A binder for this site on a putative esterase from Dietzia timorensis has to cover greasy side chains while accommodating the charged and polar groups scattered among them. The surface combines helices, strands and loops, so exposed backbone also offers hydrogen bonds.

Target sequence: MDDRVRQEFLEMTKNTENLGSTLGFEYVEAGPDSVVIDVPVTAKLHQPVGIVHGGVYAAIAEEVASVAGQTWLGDRGNVVGVNNNTDFLRSVSEGTLRAVGTPIHRGRSQQLWRVEISDASGRVLATSQVRLANLTPKA

The starting design is a 75-residue, three-helix minibinder: MEKVTKQERSEGIQLLMKVGRYVRRLGPKHDPRFRKLRRDLTKAMVEENDAEAFTKVMEEMLEFLRELEEEEEEQ

Co-folded model of the target and the binder:
């Protein structure tokens, strides 16, 4: 991307602060059937003992499911999170987390997404189910 | 041919999501242009992996975003 286009992009997005940018989410893929992000582990993601905070996994899962569900719903409405059930299976203190979101159910009024978060070696660190409601305009 | 970098891929997806938020707020008349840009972005990043094609899509998305911001300000 040339410098002029990059400067315009930065100008048009300079006031965009959100949890994903704060926690360092890096998008690898974002489509209607799958979302993949990488999250480099930094000290700001640690809980006081020095492993990745459990809440970080829940935040990753929520982001991944929300982006995937909204991409699938498209212009038919907006998604909102309804439930996030995240199980923590293994701990890490460094490296890069990879989260993959795939659909379990996509209906008229609700969606259910599976999010698995792994380390670089492919070991599953957390697994989540995230339920979304589809807020569609009423007839 | 230069390839789309990891940073550029993330930035393109970020921009598409921002455009999408405006499109959802401003109504369905913008949906065809948004869907075309989403397809074009995916093609440039994934099928072609072509930085020049990617840059052209970024320019189109930025132009669209500017138009959407102007429309929102008038409301």
């Amino acid at each position: 991307m040339d410098d002029r286009v990059r400067q315009e992009f930065l100008e048009m997005t300079k006031n965009t602060e959100n949890l994903g940018s704060t926690l360092g989410f890096e998008y690898v893929e974002a489509g209607p059937d799958s979302v993949v992000i990488d999250v480099p582990v930094t000290a700001k993601l640690h809980q006081p003992v020095g492993i990745v905070h459990g809440g970080v996994y829940a935040a990753i899962a929520e982001e991944v499911a929300s982006v995937a569900g909204q991409t699938w719903l498209g212009d038919r409405g907006n998604v909102v999170g309804v439930n996030n059930n995240t199980d923590f299976l293994r701990s890490v203190s460094e490296g890069t987390l990879r989260a993959v979101g795939t659909p379990i159910h996509r209906g008229r009024s609700q969606q259910l997404w599976r999010v698995e978060i792994s380390d670089a070696s492919g070991r599953v660190l957390a697994t989540s189910q995230v339920r979304l409601a589809n807020l569609t305009p009423k007839a | 041919m230069e390839k789309v970098t990891k940073q550029e891929r993330s930035e393109g997806i970020q921009l598409l999501m921002k455009v999408g938020r405006y499109v959802r707020r401003l109504g369905p008349k913008h949906d065809p242009r948004f869907r075309k840009l989403r397809r074009d972005l995916t093609k440039a990043m994934v099928e072609e992996n072509d930085a020049e094609a990617f840059t052209k899509v970024m320019e189109e998305m930025l132009e669209f975003l500017r138009e959407l911001e102007e429309e929102e300000e008038e409301q």

All structures and binding effects described here are computed, not measured. Each candidate is built on the best design so far, the incumbent, and compared with it. Changes are always in the binder.

Q: Binder E11, in helix 1, forms a salt bridge with target R6 and touches F9, while binder M58, in helix 3, lies against target M1 and F9. What follows from E to V at position 11 and M to W at position 58?

A: The calculation strongly disfavors the pair and finds no reliable binding arrangement. Valine cannot form the salt bridge and tryptophan may be too bulky, but either could be responsible.

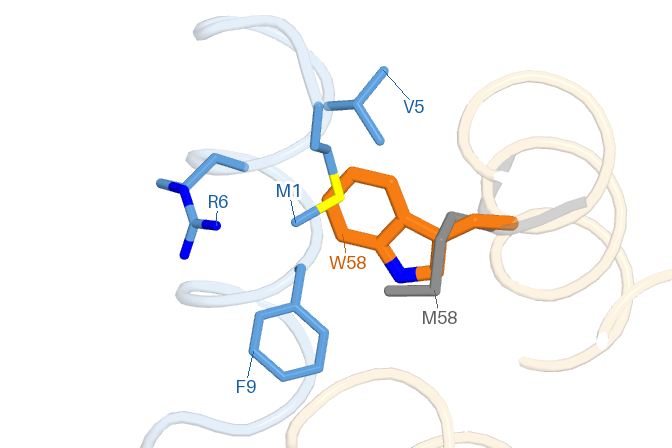
M to W at position 58 is overlaid on the earlier pose near target M1 and F9, with the old side chain gray, the new orange and target residues blue. Dashes in these pictures mark polar contacts in a single prediction; the text goes by what most predictions agree on, which may be fewer bonds.

Q: Binder S10 hydrogen-bonds to the backbone of target Y27. In helix 3, F54 grazes target M1, and T55 touches M1 and V5. How does a candidate fare with S to T at position 10, F to V at position 54 and T to S at position 55?

A: These changes are expected to help, and it becomes the incumbent. T10 bonds to the backbone of target A30, V54 has no lasting contact, and S55 keeps M1. Smaller side chains may let the binder settle differently, though no single change can take credit.

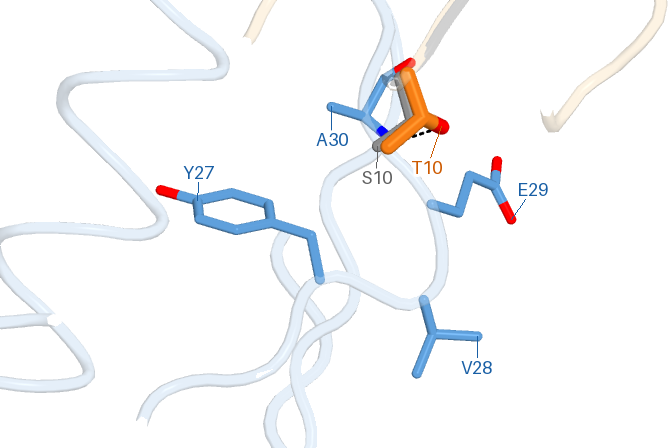
S to T at position 10 is overlaid on the new pose beside target Y27 and A30.

Q: Binder E8 hydrogen-bonds to the backbone of target M1, and E11 pairs with target R6. What about E to K at position 8 with E to P at position 11?

A: Affinity is expected to fall sharply, and no dependable pose emerges. Lysine reverses a charge, while proline removes the salt bridge and probably disturbs helix 1.

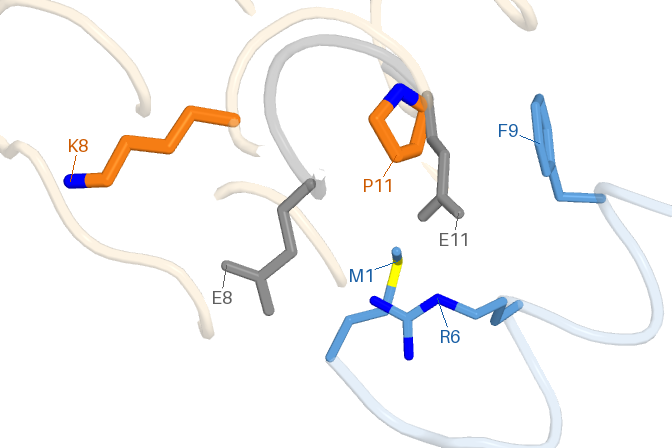
E to K at position 8 and E to P at position 11 are overlaid on the earlier pose near target M1, R6 and F9.

Q: Binder R39, in helix 2, forms a salt bridge with target D75. Does R to K at position 39 matter?

A: The calculation is essentially indifferent, so the incumbent stays. Lysine touches D75 without the bridge, suggesting that a nearby positive charge suffices.

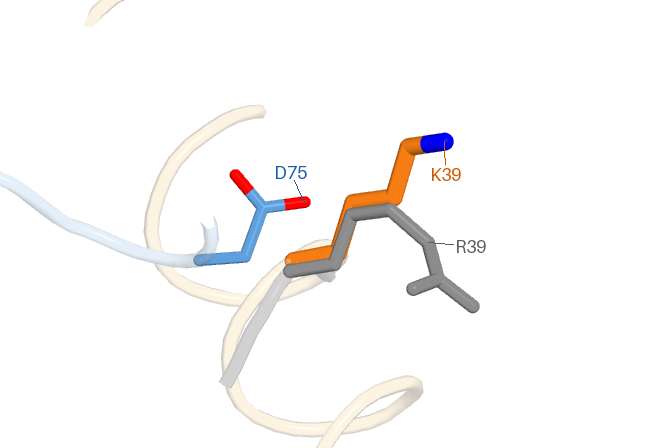
R to K at position 39 appears beside target D75.

Q: Binder V46, in helix 2, only brushes target P32. What does V to L at position 46 do?

A: It is expected to hurt and is dropped. Leucine reaches target A30 and G31, while binder T10 loses A30 and binder K6 moves from target E29 to E26 and Y27. The longer side chain may crowd this edge.

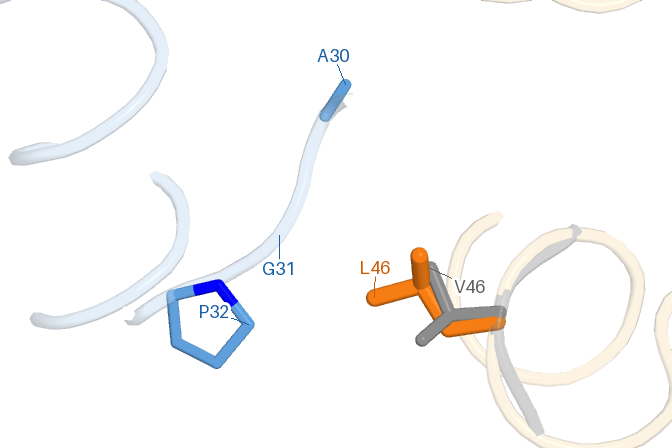
V to L at position 46 is overlaid on the new pose near target A30, G31 and P32.

Q: Binder E69, in helix 3, skims target M12. How does E to I at position 69 compare?

A: The calculation favors it, making a new incumbent. Isoleucine also only skims M12, and binder K6 and T10 rearrange as in the previous candidate, so contacts do not explain the gain. Removing a charge near methionine may contribute.

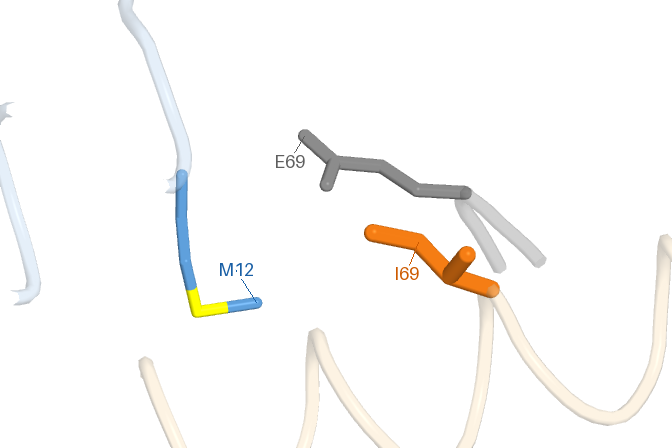
E to I at position 69 is shown with target M12.

Q: Binder E11 still meets target R6 and F9, and L65, in helix 3, rests against target M12. What happens with E to D at position 11 and L to F at position 65?

A: Together they are expected to enhance affinity, and both are carried forward. Each keeps its partners. Binder Q7 gains target R6 and binder Q14 gains N18 and S21, although binder K18 loses its bond to M12's backbone. A shorter acid might draw helix 1 closer, and an aromatic ring suits methionine, but their effects are not separated.

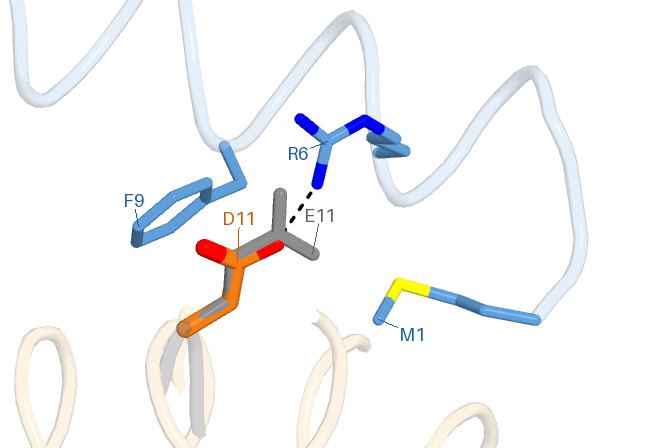
E to D at position 11 is drawn with target M1, R6 and F9.

Q: Binder Q14 hydrogen-bonds to target N18 and touches S21, M17 lightly contacts target N18, Y27, E63 and V67, and K56 has no consistent partner. What comes of Q to V at position 14, M to Y at position 17 and K to E at position 56?

A: This candidate is heavily disfavored by the calculation. The binder repositions, with V14 against target F9 and Y27, and Y17 against S66, V67 and Q70. E56 remains unengaged. The new contacts apparently cannot repay the lost hydrogen bond and the displacement.

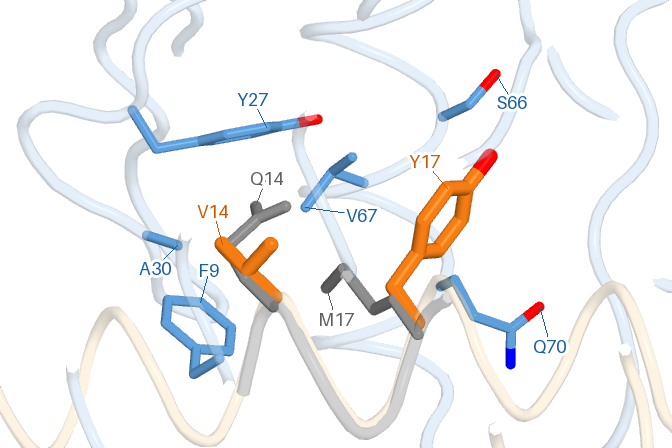
Q to V at position 14 and M to Y at position 17 are overlaid on the new pose near target F9, Y27 and V67.

Q: Starting again from the incumbent's Q14 and M17, what if Q to V at position 14 and M to Y at position 17 come alone?

A: They are expected to hurt, though less severely. The same shift and new contacts appear, so the extra penalty before points to E56. Contacts do not explain it, but added negative charge may suit this acid-rich target poorly.

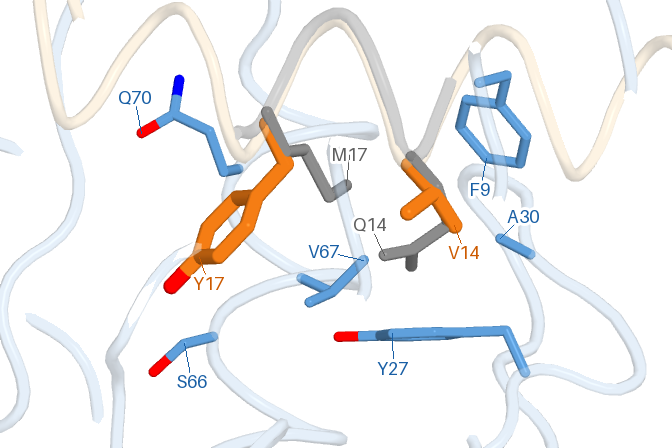
Q to V at position 14 and M to Y at position 17 are overlaid on this candidate's pose near target Y27, S66 and Q70.

Q: Binder M17 has only glancing contacts, while R66, in helix 3, forms a salt bridge with target E8. How do M to R at position 17 and R to H at position 66 fare?

A: A large loss of affinity is expected. R17 gains a bridge to target E63, but H66 gives up E8 and merely grazes M12. The exchange may be unequal, or arginine may be costly to bury at position 17.

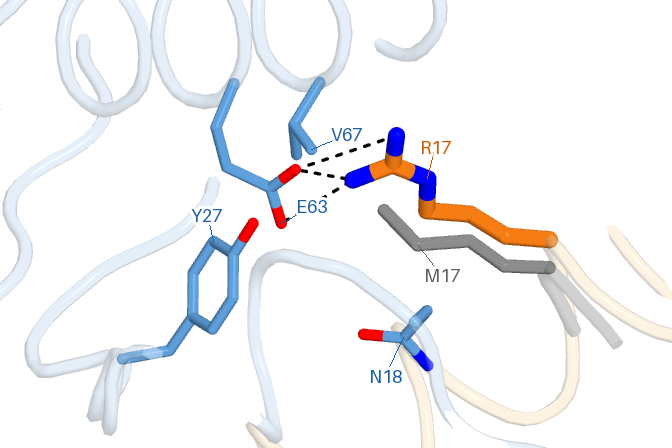
M to R at position 17 is shown among target N18, Y27, E63 and V67.

Q: Binder R38, in helix 2, lies along target Q70 and hydrogen-bonds to N78. What is the effect of R to F at position 38?

A: This lone change is expected to hurt greatly. Phenylalanine retains Q70 but cannot bond to N78, suggesting that this polar patch needs arginine's hydrogen-bond donors or charge.

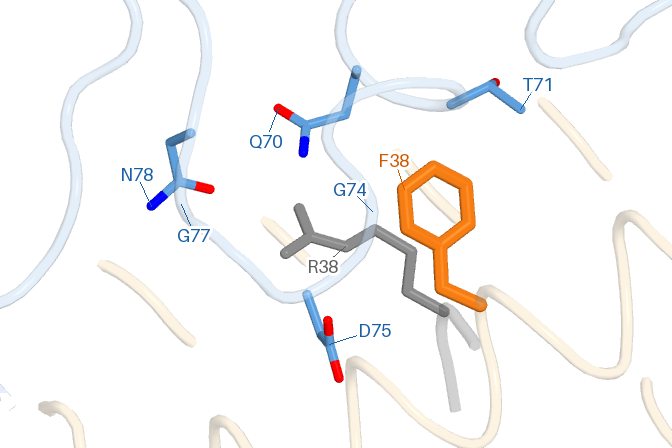
R to F at position 38 appears near target Q70, D75 and N78.

Q: Binder R39 pairs with target D75, L62 sits against target E8, F9 and M12, and R66 pairs with target E8. What about R to K at position 39, L to I at position 62 and R to L at position 66?

A: The calculation strongly disfavors the combination. The binder shifts: I62 meets target F9 and L10, L66 meets F9, and binder E8 loses target M1. K39 keeps its bridge and was neutral earlier, so suspicion falls on helix 3, where the bridge to target E8 again disappears.

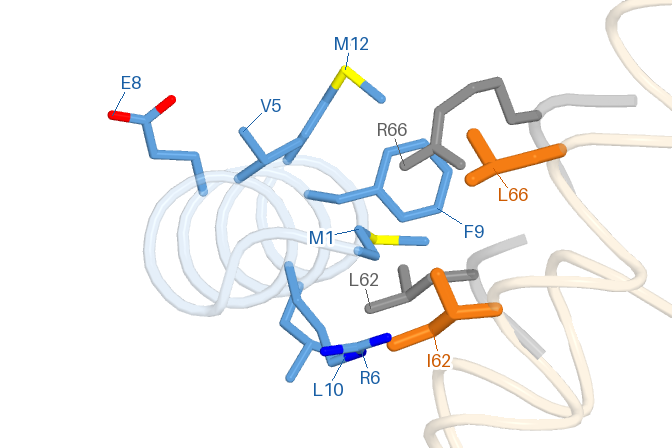
L to I at position 62 and R to L at position 66 are drawn near target E8, F9 and M12.

Q: Binder L15 lies against target F9, while R35 brushes target D75 and A51 brushes M1. What follows from L to E at position 15, R to M at position 35 and A to K at position 51?

A: They are expected to reduce affinity drastically, leaving no credible pose. A carboxylate against the ring of F9 is a plausible culprit, though the other changes may contribute.

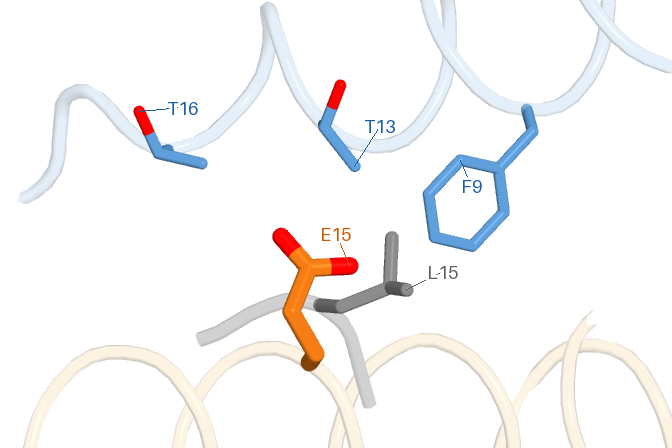
L to E at position 15 is shown by target F9, T13 and T16.

Q: Binder K6 lies along target E26, Y27 and V28 and forms salt bridges with E26 and D38, while Q14 bonds to target N18. How do K to W at position 6 and Q to H at position 14 compare?

A: The pair is expected to hurt badly. The binder moves, placing W6 along target V28, E29 and A30, while H14 bonds to Y27 and E63. Binder R9 loses target Y27. These replacements probably cannot make up for the lost charge pairing and hydrogen bonds.

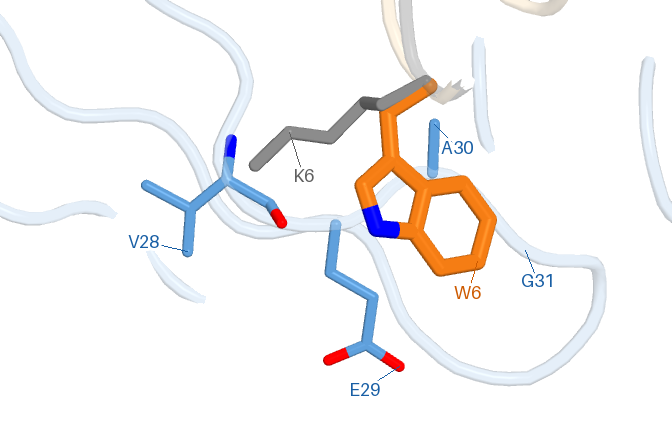
K to W at position 6 is overlaid on the new pose beside target V28, E29 and A30.

Q: Binder E8 touches target M1 and bonds to its backbone. What does E to D at position 8 do?

A: Predicted affinity is about unchanged, and the incumbent stays. Aspartate keeps the same interactions, so either acid seems to serve.

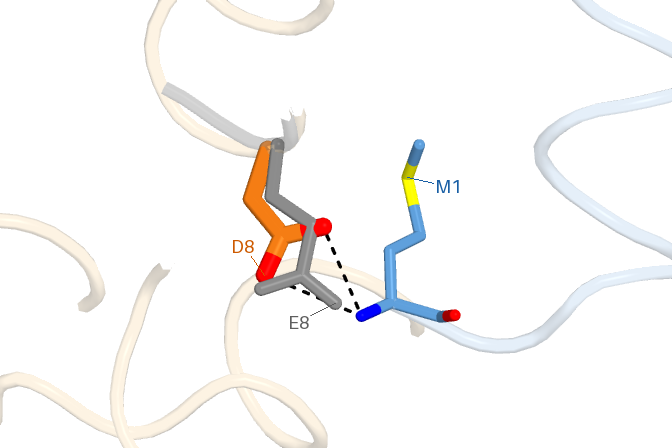
E to D at position 8 appears with target M1.

Q: Binder R35, in helix 2, makes faint contact with target D75. What about R to K at position 35?

A: The calculation shows no real preference, so the change is not kept. Lysine lies more firmly against D75 and preserves the charge, which may make the two interchangeable.

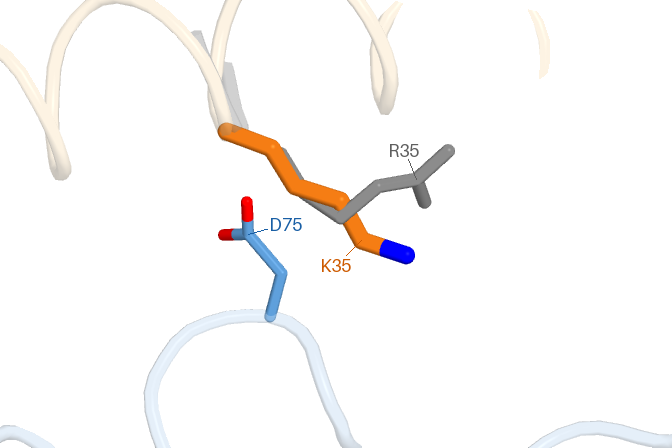
R to K at position 35 is drawn beside target D75.

The best design overall carries T10, D11, V54, S55, F65 and I69. The calculation favors it strongly over the start and models its interface confidently: MEKVTKQERTDGIQLLMKVGRYVRRLGPKHDPRFRKLRRDLTKAMVEENDAEAVSKVMEEMLEFFRELIEEEEEQ

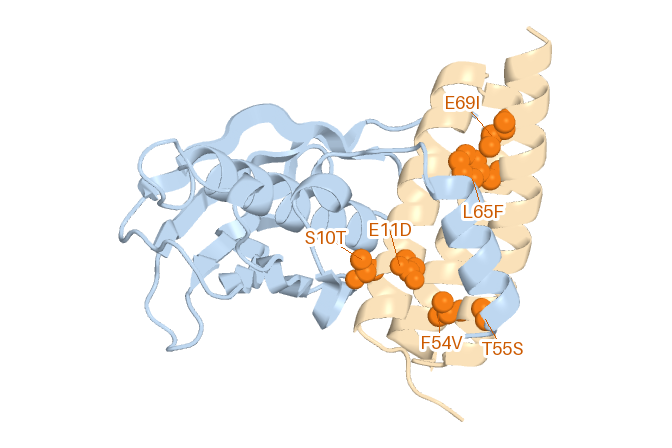
The final complex shows the target in pale blue and the binder in pale orange, with side chains that differ from the start as orange spheres.

The predictions favor a hydrophobic cover over target M1, F9 and M12, supplied by binder L15, M58, L62 and F65. Around it they favor matched charges: an acid at binder position 11 for target R6, binder E59 for R4, binder K6 for E26 and D38, and binder R66 for E8. Binder R9 and T10 bond to the target's strand backbone at Y27, binder Q14 to N18, and binder R38 to N78. Either acid suits position 8, and either arginine or lysine suits positions 35 and 39.

The predictions argue against replacing R38 with a hydrophobic ring, lengthening V46 or putting an acid at position 56. Less certainly, because those changes came in groups, they discourage charging L15, placing proline in helix 1, and giving up the polar partnerships of positions 6, 11, 14 and 66, even in exchange for new contacts.